A binder for this site on an Actinomycetes CoA pyrophosphatase faces a mixed chemical surface, where aromatic and aliphatic side chains lie among glycine-rich loops and charged residues. It has to cover nonpolar groups without leaving polar ones buried and unpaired. All structures and binding effects described here are inferred by computation, not observed in experiments.

Target sequence: MCPGGSVSELAGLRAALAAGEPRRLGQFGAAPEGARRAAVLILLSDEPDPTVLLTERSAGLRAHAGQISFPGGGLDDGEHPVQGALREATEEVGLDPRLVTPIGCLPPAWVPVSGYRVTPVVASWEEPVALTPSDPAEVAGVLRPGLRHLADPATRVTATLPGGYRGPAFTSGEWFIWGLTAHLLDAVLRVGGWERPWPRDRHVPVPQRFLRDRVSDRAPR

Starting minibinder, with 64 residues and three helices: MSREELFRVLFETFKEMLKNMNFSDEEIERFTDEFMEYVDKNGYSPEEAIELNKFLIAAFLSYF

Predicted complex (target, then binder):
């Protein structure tokens, strides 16, 4: 018997991705030949209040303690972005890829300083399970905030950096989501139909604890 | 805006946004050259390039 009358909250997002939205990330051109390839997994639960899978980096990292990001990482040679995003999620949080249905991709971004071309893979799972870090030295925690909570105007702020960067960010008092992760969440909320009006002029400087601090590779004496 | 003026604006943006990373001016210049080539190949206007640059630097600082 088919489940009758069930309407997926993800239907709008599926349609938008099939239509090639959002265009703003799609304005980024092709990466240079030979760019390093990476993928991240934007995994949404297919339920009335969808959640999104995120990780928290472990405190042992000097510049990234507490940074919230999607599961993901560099692709192996010849690896498809869907394969790589799922492999990284399995390695980081024990996700069983058989539970996951790819939906589509957001436009890739070429990141000049690192040289990565990052493909955001969007996927769904209908029966989410609790996940825990596979390696606590790398990943300190797993979060699954609801999309409606992320869309709440009280959650949304504009992050700033010196040099004039301003972009979407999400904060609950326990976590602060900014940068690429926040831009991708912002795009998902917008094209999926969850976006609500929010005060764009509530500016918050990116907390210093999230900024990279490049360690010298000179041998100390 | 001339190409030289755009280069200087992008260089200063890289330098300011990456100031805590201890990159040398030579490294910042290389990043700027690489981004200018990306801008040229994709036909961005100077205004588009300036805003895109900030987004992409923030993407780097936030993990990638």
């Amino acid at each position: 018997m088919c489940p009758g009358g069930s309407v997926s909250e993800l239907a709008g997002l599926r349609a938008a991705l099939a239509a090639g939205e959002p265009r703003r990330l799609g304005q980024f051109g092709a990466a240079p030949e030979g760019a390093r390839r990476a993928a991240v997994l934007i995994l949404l639960s297919d339920e009335p209040d969808p959640t999104v899978l995120l990780t928290e980096r472990s405190a042992g990292l000097r510049a990234h303690a507490g940074q919230i990001s999607f599961p993901g990482g560099g692709l192996d040679d010849g690896e498809h972005p869907v394969q790589g995003a799922l492999r990284e999620a399995t390695e980081e949080v024990g996700l069983d890829p058989r539970l996951v249905t790819p939906i589509g991709c957001l436009p890739p971004a070429w990141v000049p300083v690192s040289g990565y071309r990052v493909t955001p893979v969007v996927a769904s799972w209908e029966e989410p399970v609790a996940l825990t870090p596979s390696d606590p030295a790398e990943v300190a925690g797993v979060l699954r905030p609801g999309l409606r909570h992320l869309a709440d105007p009280a959650t949304r702020v504009t992050a700033t950096l010196p040099g004039g960067y301003r972009g979407p960010a999400f904060t609950s008092g326990e976590w602060f989501i900014w940068g690429l992760t926040a831009h991708l969440l912002d795009a998902v909320l917008r094209v999926g139909g969850w976006e609500r009006p929010w005060p764009r002029d509530r500016h918050v400087p990116v907390p210093q604890r999230f900024l990279r601090d490049r360690v010298s590779d000179r041998a100390p004496r | 805006m001339s190409r030289e003026e755009l280069f200087r604006v992008l260089f200063e943006t890289f330098k300011e946004m990456l100031k805590n990373m201890n990159f040398s001016d030579e490294e910042i210049e290389r990043f700027t050259d690489e981004f200018m080539e990306y801008v040229d190949k994709n036909g961005y206007s100077p205004e588009e390039a300036i805003e895109l640059n900030k987004f992409l630097i923030a993407a780097f600082l936030s993990y990638f």

Each design is made from, and compared with, the working design, meaning the best one so far. Mutated positions always belong to the binder.

## Design 1: position 17

The first mutation is M to L at position 17 in helix 1, where methionine touches target L161 and Y165. Predicted binding is weaker, and the starting design is kept. Leucine reaches only L161, suggesting that its shorter, branched side chain cannot span both residues.

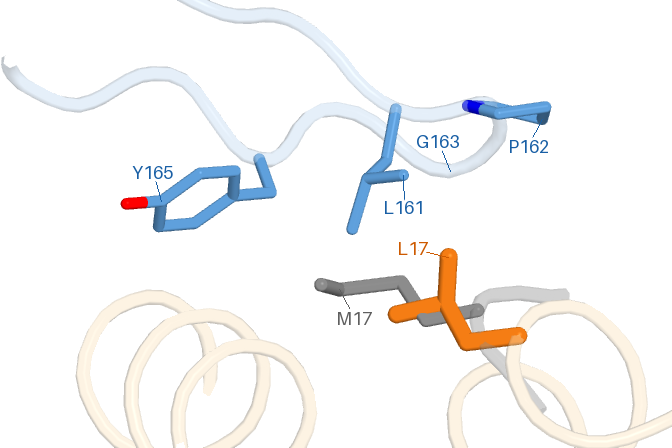
M to L at position 17, with the old side chain gray, the new one orange, and target L161, P162, G163 and Y165 blue. In every panel, a dashed line is a polar contact in that particular model; the text follows the consensus of the predictions, so the two can differ.

## Design 2: positions 21 and 38

This design combines M to F at position 21 in helix 1 with Y to F at position 38 in helix 2. M21 contacts target R212 and R214, while Y38 lies against target G29, P32 and W110 and hydrogen-bonds to the G29 backbone. The pair is predicted to improve binding, and this becomes the working design.

F21 retains target R214, and F38 retains G29 and W110 without the hydrogen bond. Binder N20 and K41 gain hydrogen bonds to the target backbone, and F14 meets target P112. These additions may outweigh the lost bond, but neither mutation can be credited alone.

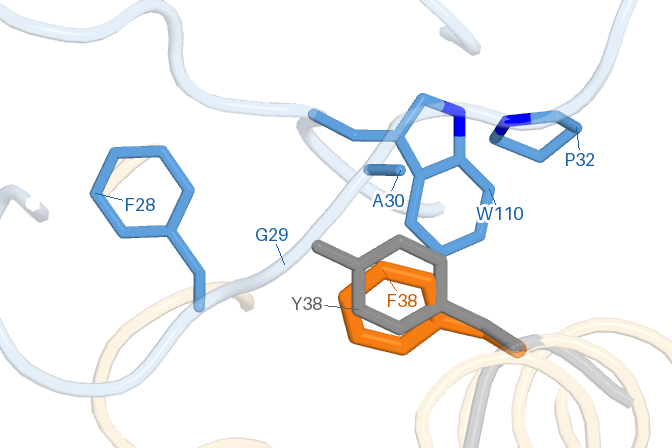
Y to F at position 38, beside target F28, G29, P32 and W110.

## Design 3: positions 44 and 61

Y to G at loop position 44 accompanies L to N at position 61 in helix 3. Y44 hydrogen-bonds to the backbone of target F28 and G29, and the L61 backbone bonds to target Q67 and R214. Predicted binding is far weaker, with no reliable placement of the binder. Glycine may loosen the loop, or asparagine may be too polar for its surroundings.

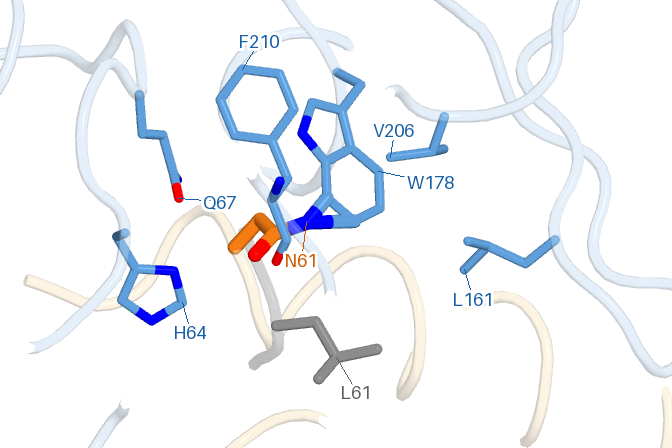
L to N at position 61, near target H64, Q67 and W178.

## Design 4: positions 63 and 64

The terminal loop receives Y to W at position 63 and F to R at position 64. Y63 contacts target V40, S69, F70 and L180 and hydrogen-bonds to H64, F70 and G72. F64 occupies a largely nonpolar target pocket that includes A38, V40, V111, Y116, V118 and L180. Predicted binding is essentially unchanged, so the working design stays.

W63 now touches much of that pocket, while R64 lies against target A63 and H64. Tryptophan appears to compensate for the missing phenylalanine.

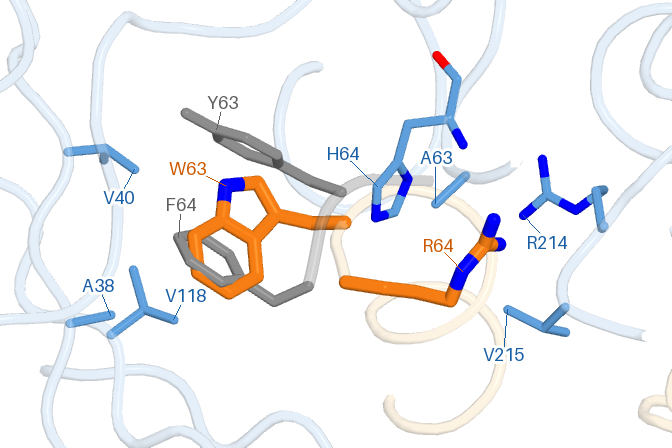
Y to W at position 63 and F to R at position 64, with target A38, V40, H64 and V118.

## Design 5: positions 14 and 16

Helix 1 takes F to L at position 14 and E to Q at position 16. F14 touches target P112, and E16 rests against target P162 and G163. Together the mutations are predicted to impair binding severely. The complex is too uncertain for contacts to explain the loss or assign it to either change.

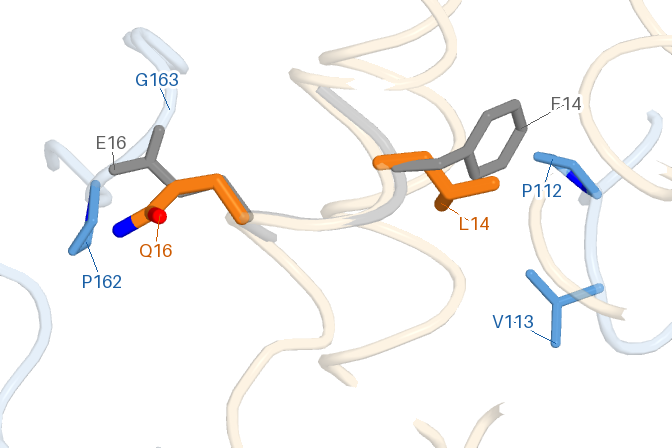
F to L at position 14 and E to Q at position 16, overlaid on the earlier pose near target P112 and P162.

## Design 6: positions 16 and 52

E to L at position 16 is paired with L to F at position 52 in helix 3. E16 contacts target P162 and G163, and L52 contacts target Q27 and F28. Predicted binding is much weaker, and no dependable bound arrangement emerges. The larger ring may crowd target F28, although its effect is not isolated.

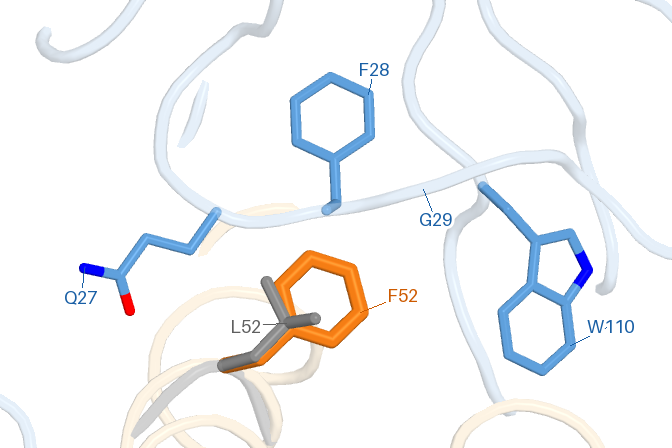
L to F at position 52, overlaid on the earlier pose beside target Q27, F28 and W110.

## Design 7: position 56

L to D at position 56 replaces a helix 3 side chain that touches target F28 and P112. This is predicted to impair binding greatly. Aspartate keeps P112 but loses F28, and binder F23 separates from target V113. Placing a carboxylate against nonpolar rings probably costs more than the new contacts elsewhere return.

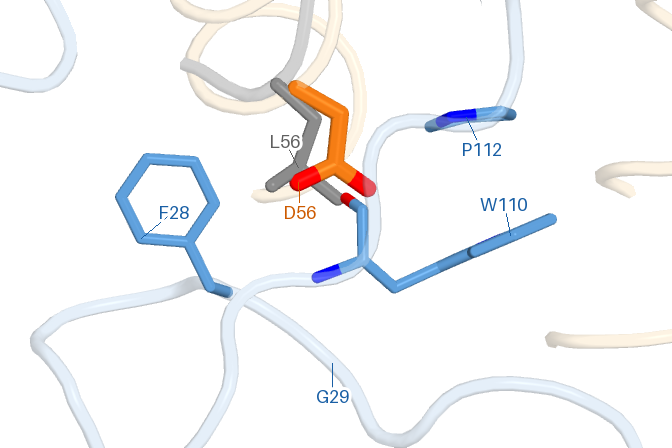
L to D at position 56, with target F28, W110 and P112.

## Design 8: positions 23 and 54

Here F to W at loop position 23 joins K to V at position 54 in helix 3. F23 meets target V113 and R218, while K54 lies along target G164 and Y165, hydrogen-bonding to the G164 backbone. Predicted binding falls sharply, and the binder cannot be placed with confidence. Valine's inability to replace that bond and tryptophan's bulk are both possible causes.

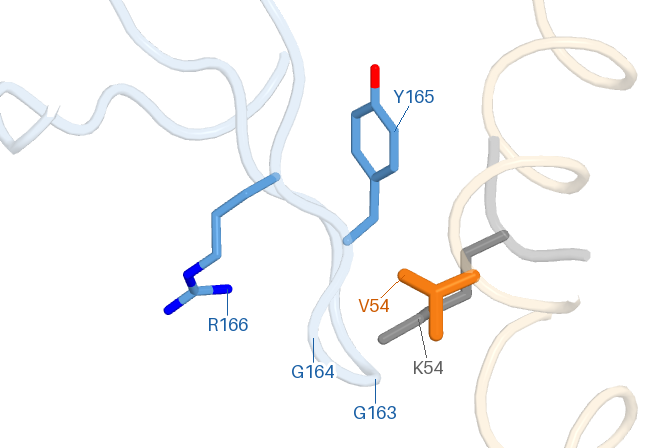
K to V at position 54, beside target G164 and Y165.

## Design 9: positions 14 and 18

The mutations are F to V at position 14 and L to W at position 18, both in helix 1. F14 contacts target P112, whereas L18 only grazes target V113. Predicted binding is far weaker, leaving no trustworthy model of the complex. Shrinking one side chain and enlarging another a turn away may disturb the binder's own packing.

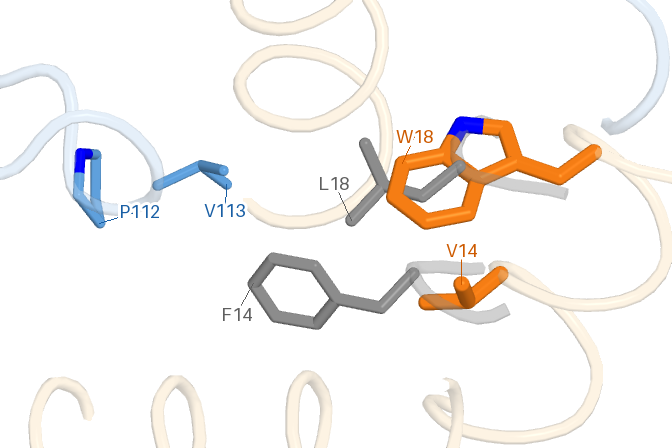
F to V at position 14 and L to W at position 18, near target P112 and V113.

## Design 10: position 64

F to Q at position 64 changes the residue that fills the target pocket around V40 and V118. The mutation is predicted to impair binding. Glutamine touches only target H64, so the likely cost is the loss of the ring's nonpolar contacts.

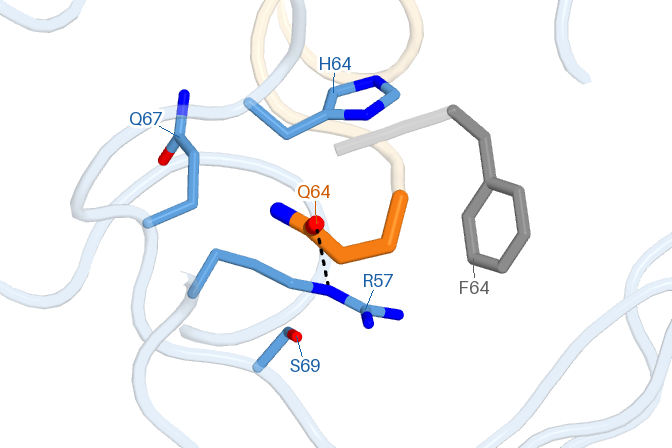
F to Q at position 64, with the old binder overlaid on the new pose near target R57, H64 and Q67.

## Design 11: position 16

E to I at position 16 alters the helix 1 residue facing target P162 and G163. Predicted binding is stronger, and the mutation joins F21 and F38 in the working design.

Isoleucine touches the same two residues, and a nonpolar side chain plausibly suits proline and glycine better than a carboxylate does. Elsewhere, binder F35 gains target P112 and binder N42 bonds to the target G29 backbone, though K41 loses its hydrogen bond. Glutamate is thus dispensable, which hints that the partner mutations contribute to the losses in designs 5 and 6.

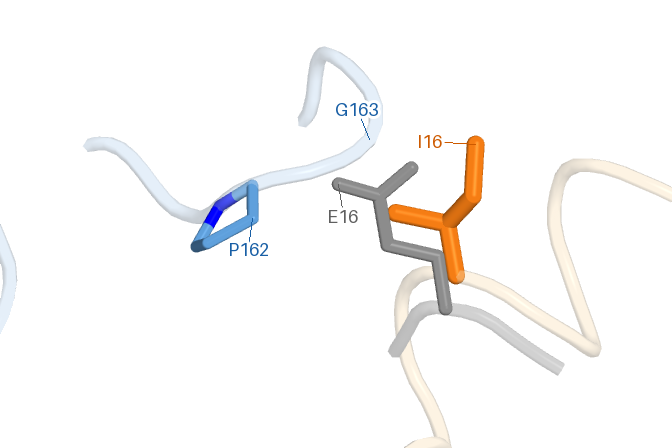
E to I at position 16, against target P162 and G163.

## Design 12: position 63

This design makes Y to M at position 63. The tyrosine contacts target V40, R57, S69 and L180 and hydrogen-bonds to the backbone of F70 and G72. Predicted binding weakens. Methionine touches target V118 and L180 but forms neither bond, and binder F64 loses target A38 and V40. Tyrosine therefore seems both to anchor itself and to position its neighbor.

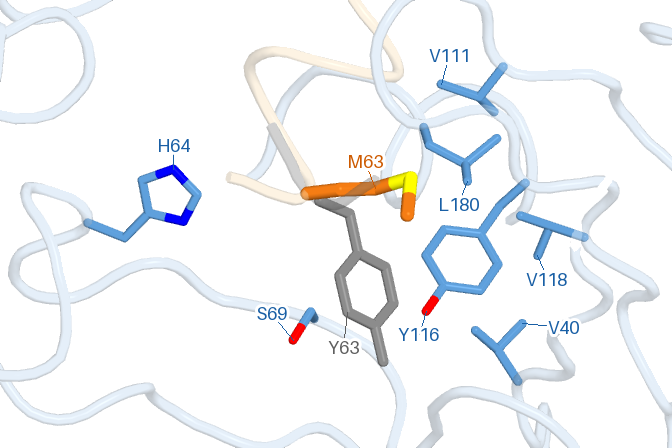
Y to M at position 63, among target V40, S69, V118 and L180.

## Design 13: position 64

F to R at position 64 now appears alone, replacing the ring seated among target V40, V111, Y116 and V118. It is predicted to impair binding severely, and no credible pose results. The contrast with design 4 supports the idea that W63 covers for the missing ring there, although the two designs also differ at position 16.

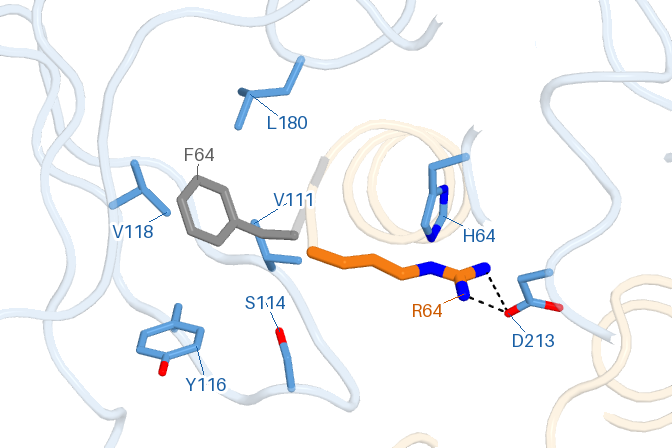
F to R at position 64, with target V111, Y116, V118 and L180.

## Design 14: position 56

L to D at position 56 is made with I16 present, where leucine still contacts target F28 and P112. Predicted binding is much weaker. Aspartate retains only P112, and binder F38 also loses target F28, consistent with a charge disrupting this nonpolar cluster.

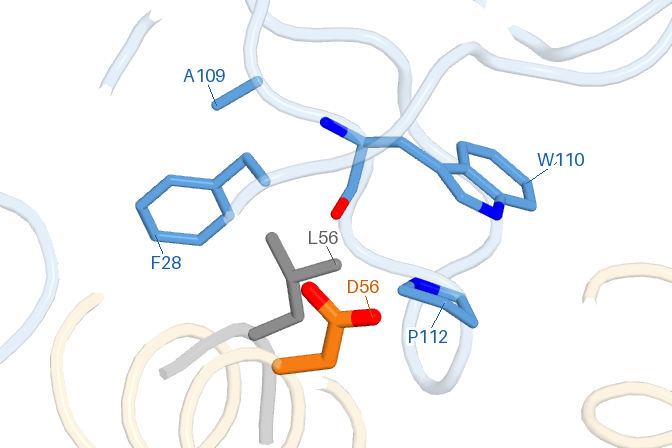
L to D at position 56, near target F28, A109, W110 and P112.

## Design 15: position 60

F to Y at position 60 adds a hydroxyl to a helix 3 ring that rests on target V113 and S114. Predicted binding drops steeply. No reliable structure shows why, but the hydroxyl may lack either room or a hydrogen-bond partner.

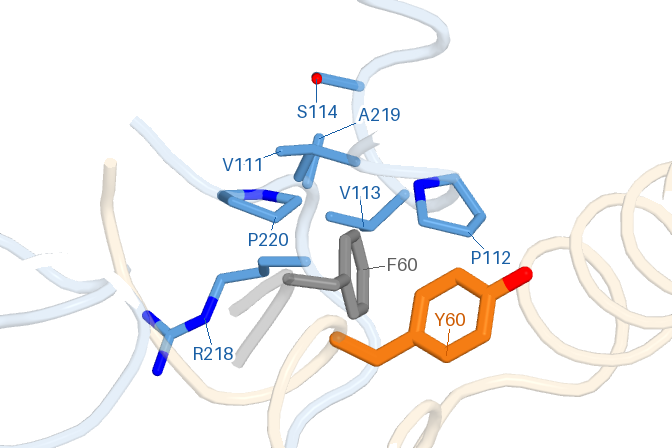
F to Y at position 60, beside target V113, S114 and R218.

## Design 16: positions 56 and 64

L to D at position 56 is combined with F to R at position 64. L56 touches target F28 and P112, and F64 sits in the pocket around target V118. The combination is predicted to impair binding greatly. D56 keeps only P112, and R64 merely brushes target R57, R62 and D213. Both probably contribute, since each is unfavorable alone.

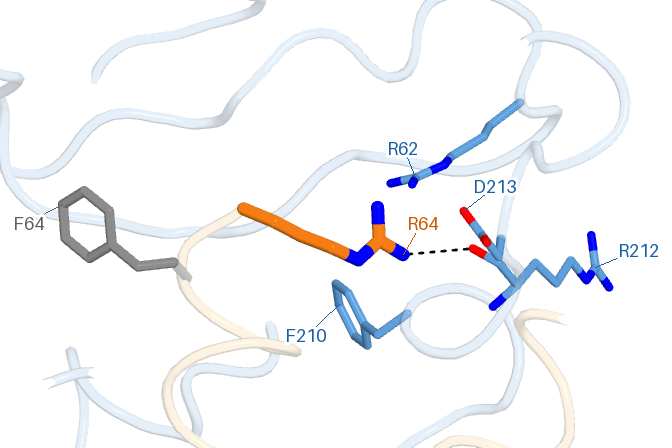
F to R at position 64, with the old binder overlaid on the new pose near target R62 and D213.

## Design 17: positions 2 and 63

S to T at position 2 accompanies Y to M at position 63. S2, in a loop, has no persistent target contact, while Y63 bonds to the backbone of target F70 and G72. Predicted binding is weaker. T2 likewise makes no lasting contact, and M63 touches target V111, V118 and L180 without hydrogen bonds. The resemblance to design 12 points to the loss of tyrosine.

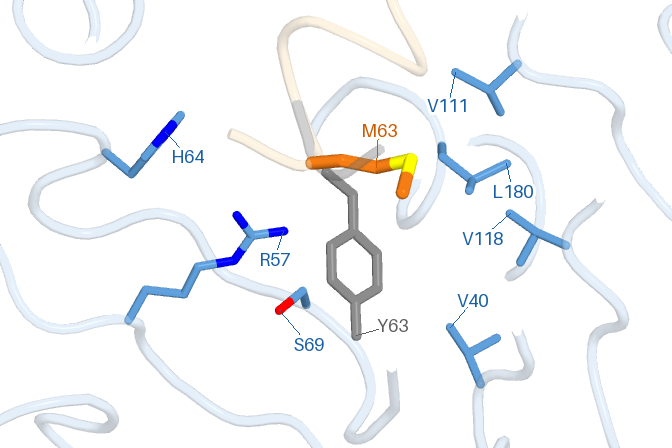
Y to M at position 63, with target S69, V111, V118 and L180.

## The final design

Design 11 is the best overall, carrying E to I at position 16, M to F at position 21 and Y to F at position 38. Its predicted binding is far stronger than that of the starting design, and its interface is modelled with confidence.

Final sequence: MSREELFRVLFETFKIMLKNFNFSDEEIERFTDEFMEFVDKNGYSPEEAIELNKFLIAAFLSYF

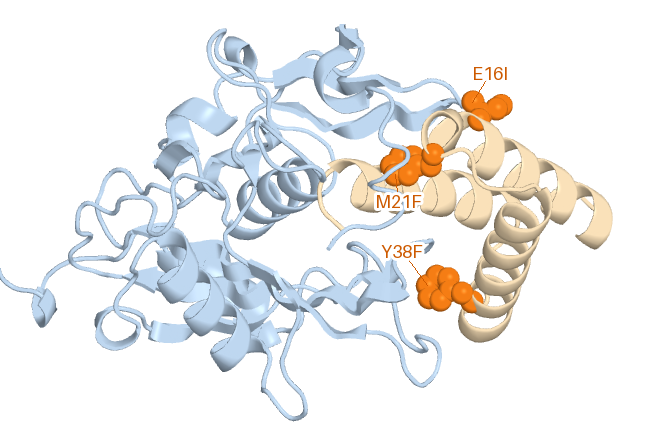
The final complex, with the target pale blue, the binder pale orange and the side chains that differ from the start as orange spheres.

## What the target favors

The predictions favor an aromatic pair at the binder's C terminus, with F64 filling the nonpolar pocket and Y63 hydrogen-bonding to the target backbone. Helix 3 does best with nonpolar L56 against target F28 and P112, and with phenylalanine at position 60 beside target V113 and S114. In helix 1, isoleucine is preferred to glutamate at position 16, and methionine to leucine at position 17, where it reaches target Y165. Phenylalanines at positions 21 and 38 are supported only as a pair.

The predictions disfavor aspartate at position 56, tyrosine at 60, methionine at 63, and glutamine or arginine at 64, although arginine is tolerated alongside W63. Binder F14, L18, F23, Y44, L52, K54 and L61 are prudent to retain, but each is mutated only in an unfavorable pair, so their individual importance is unresolved.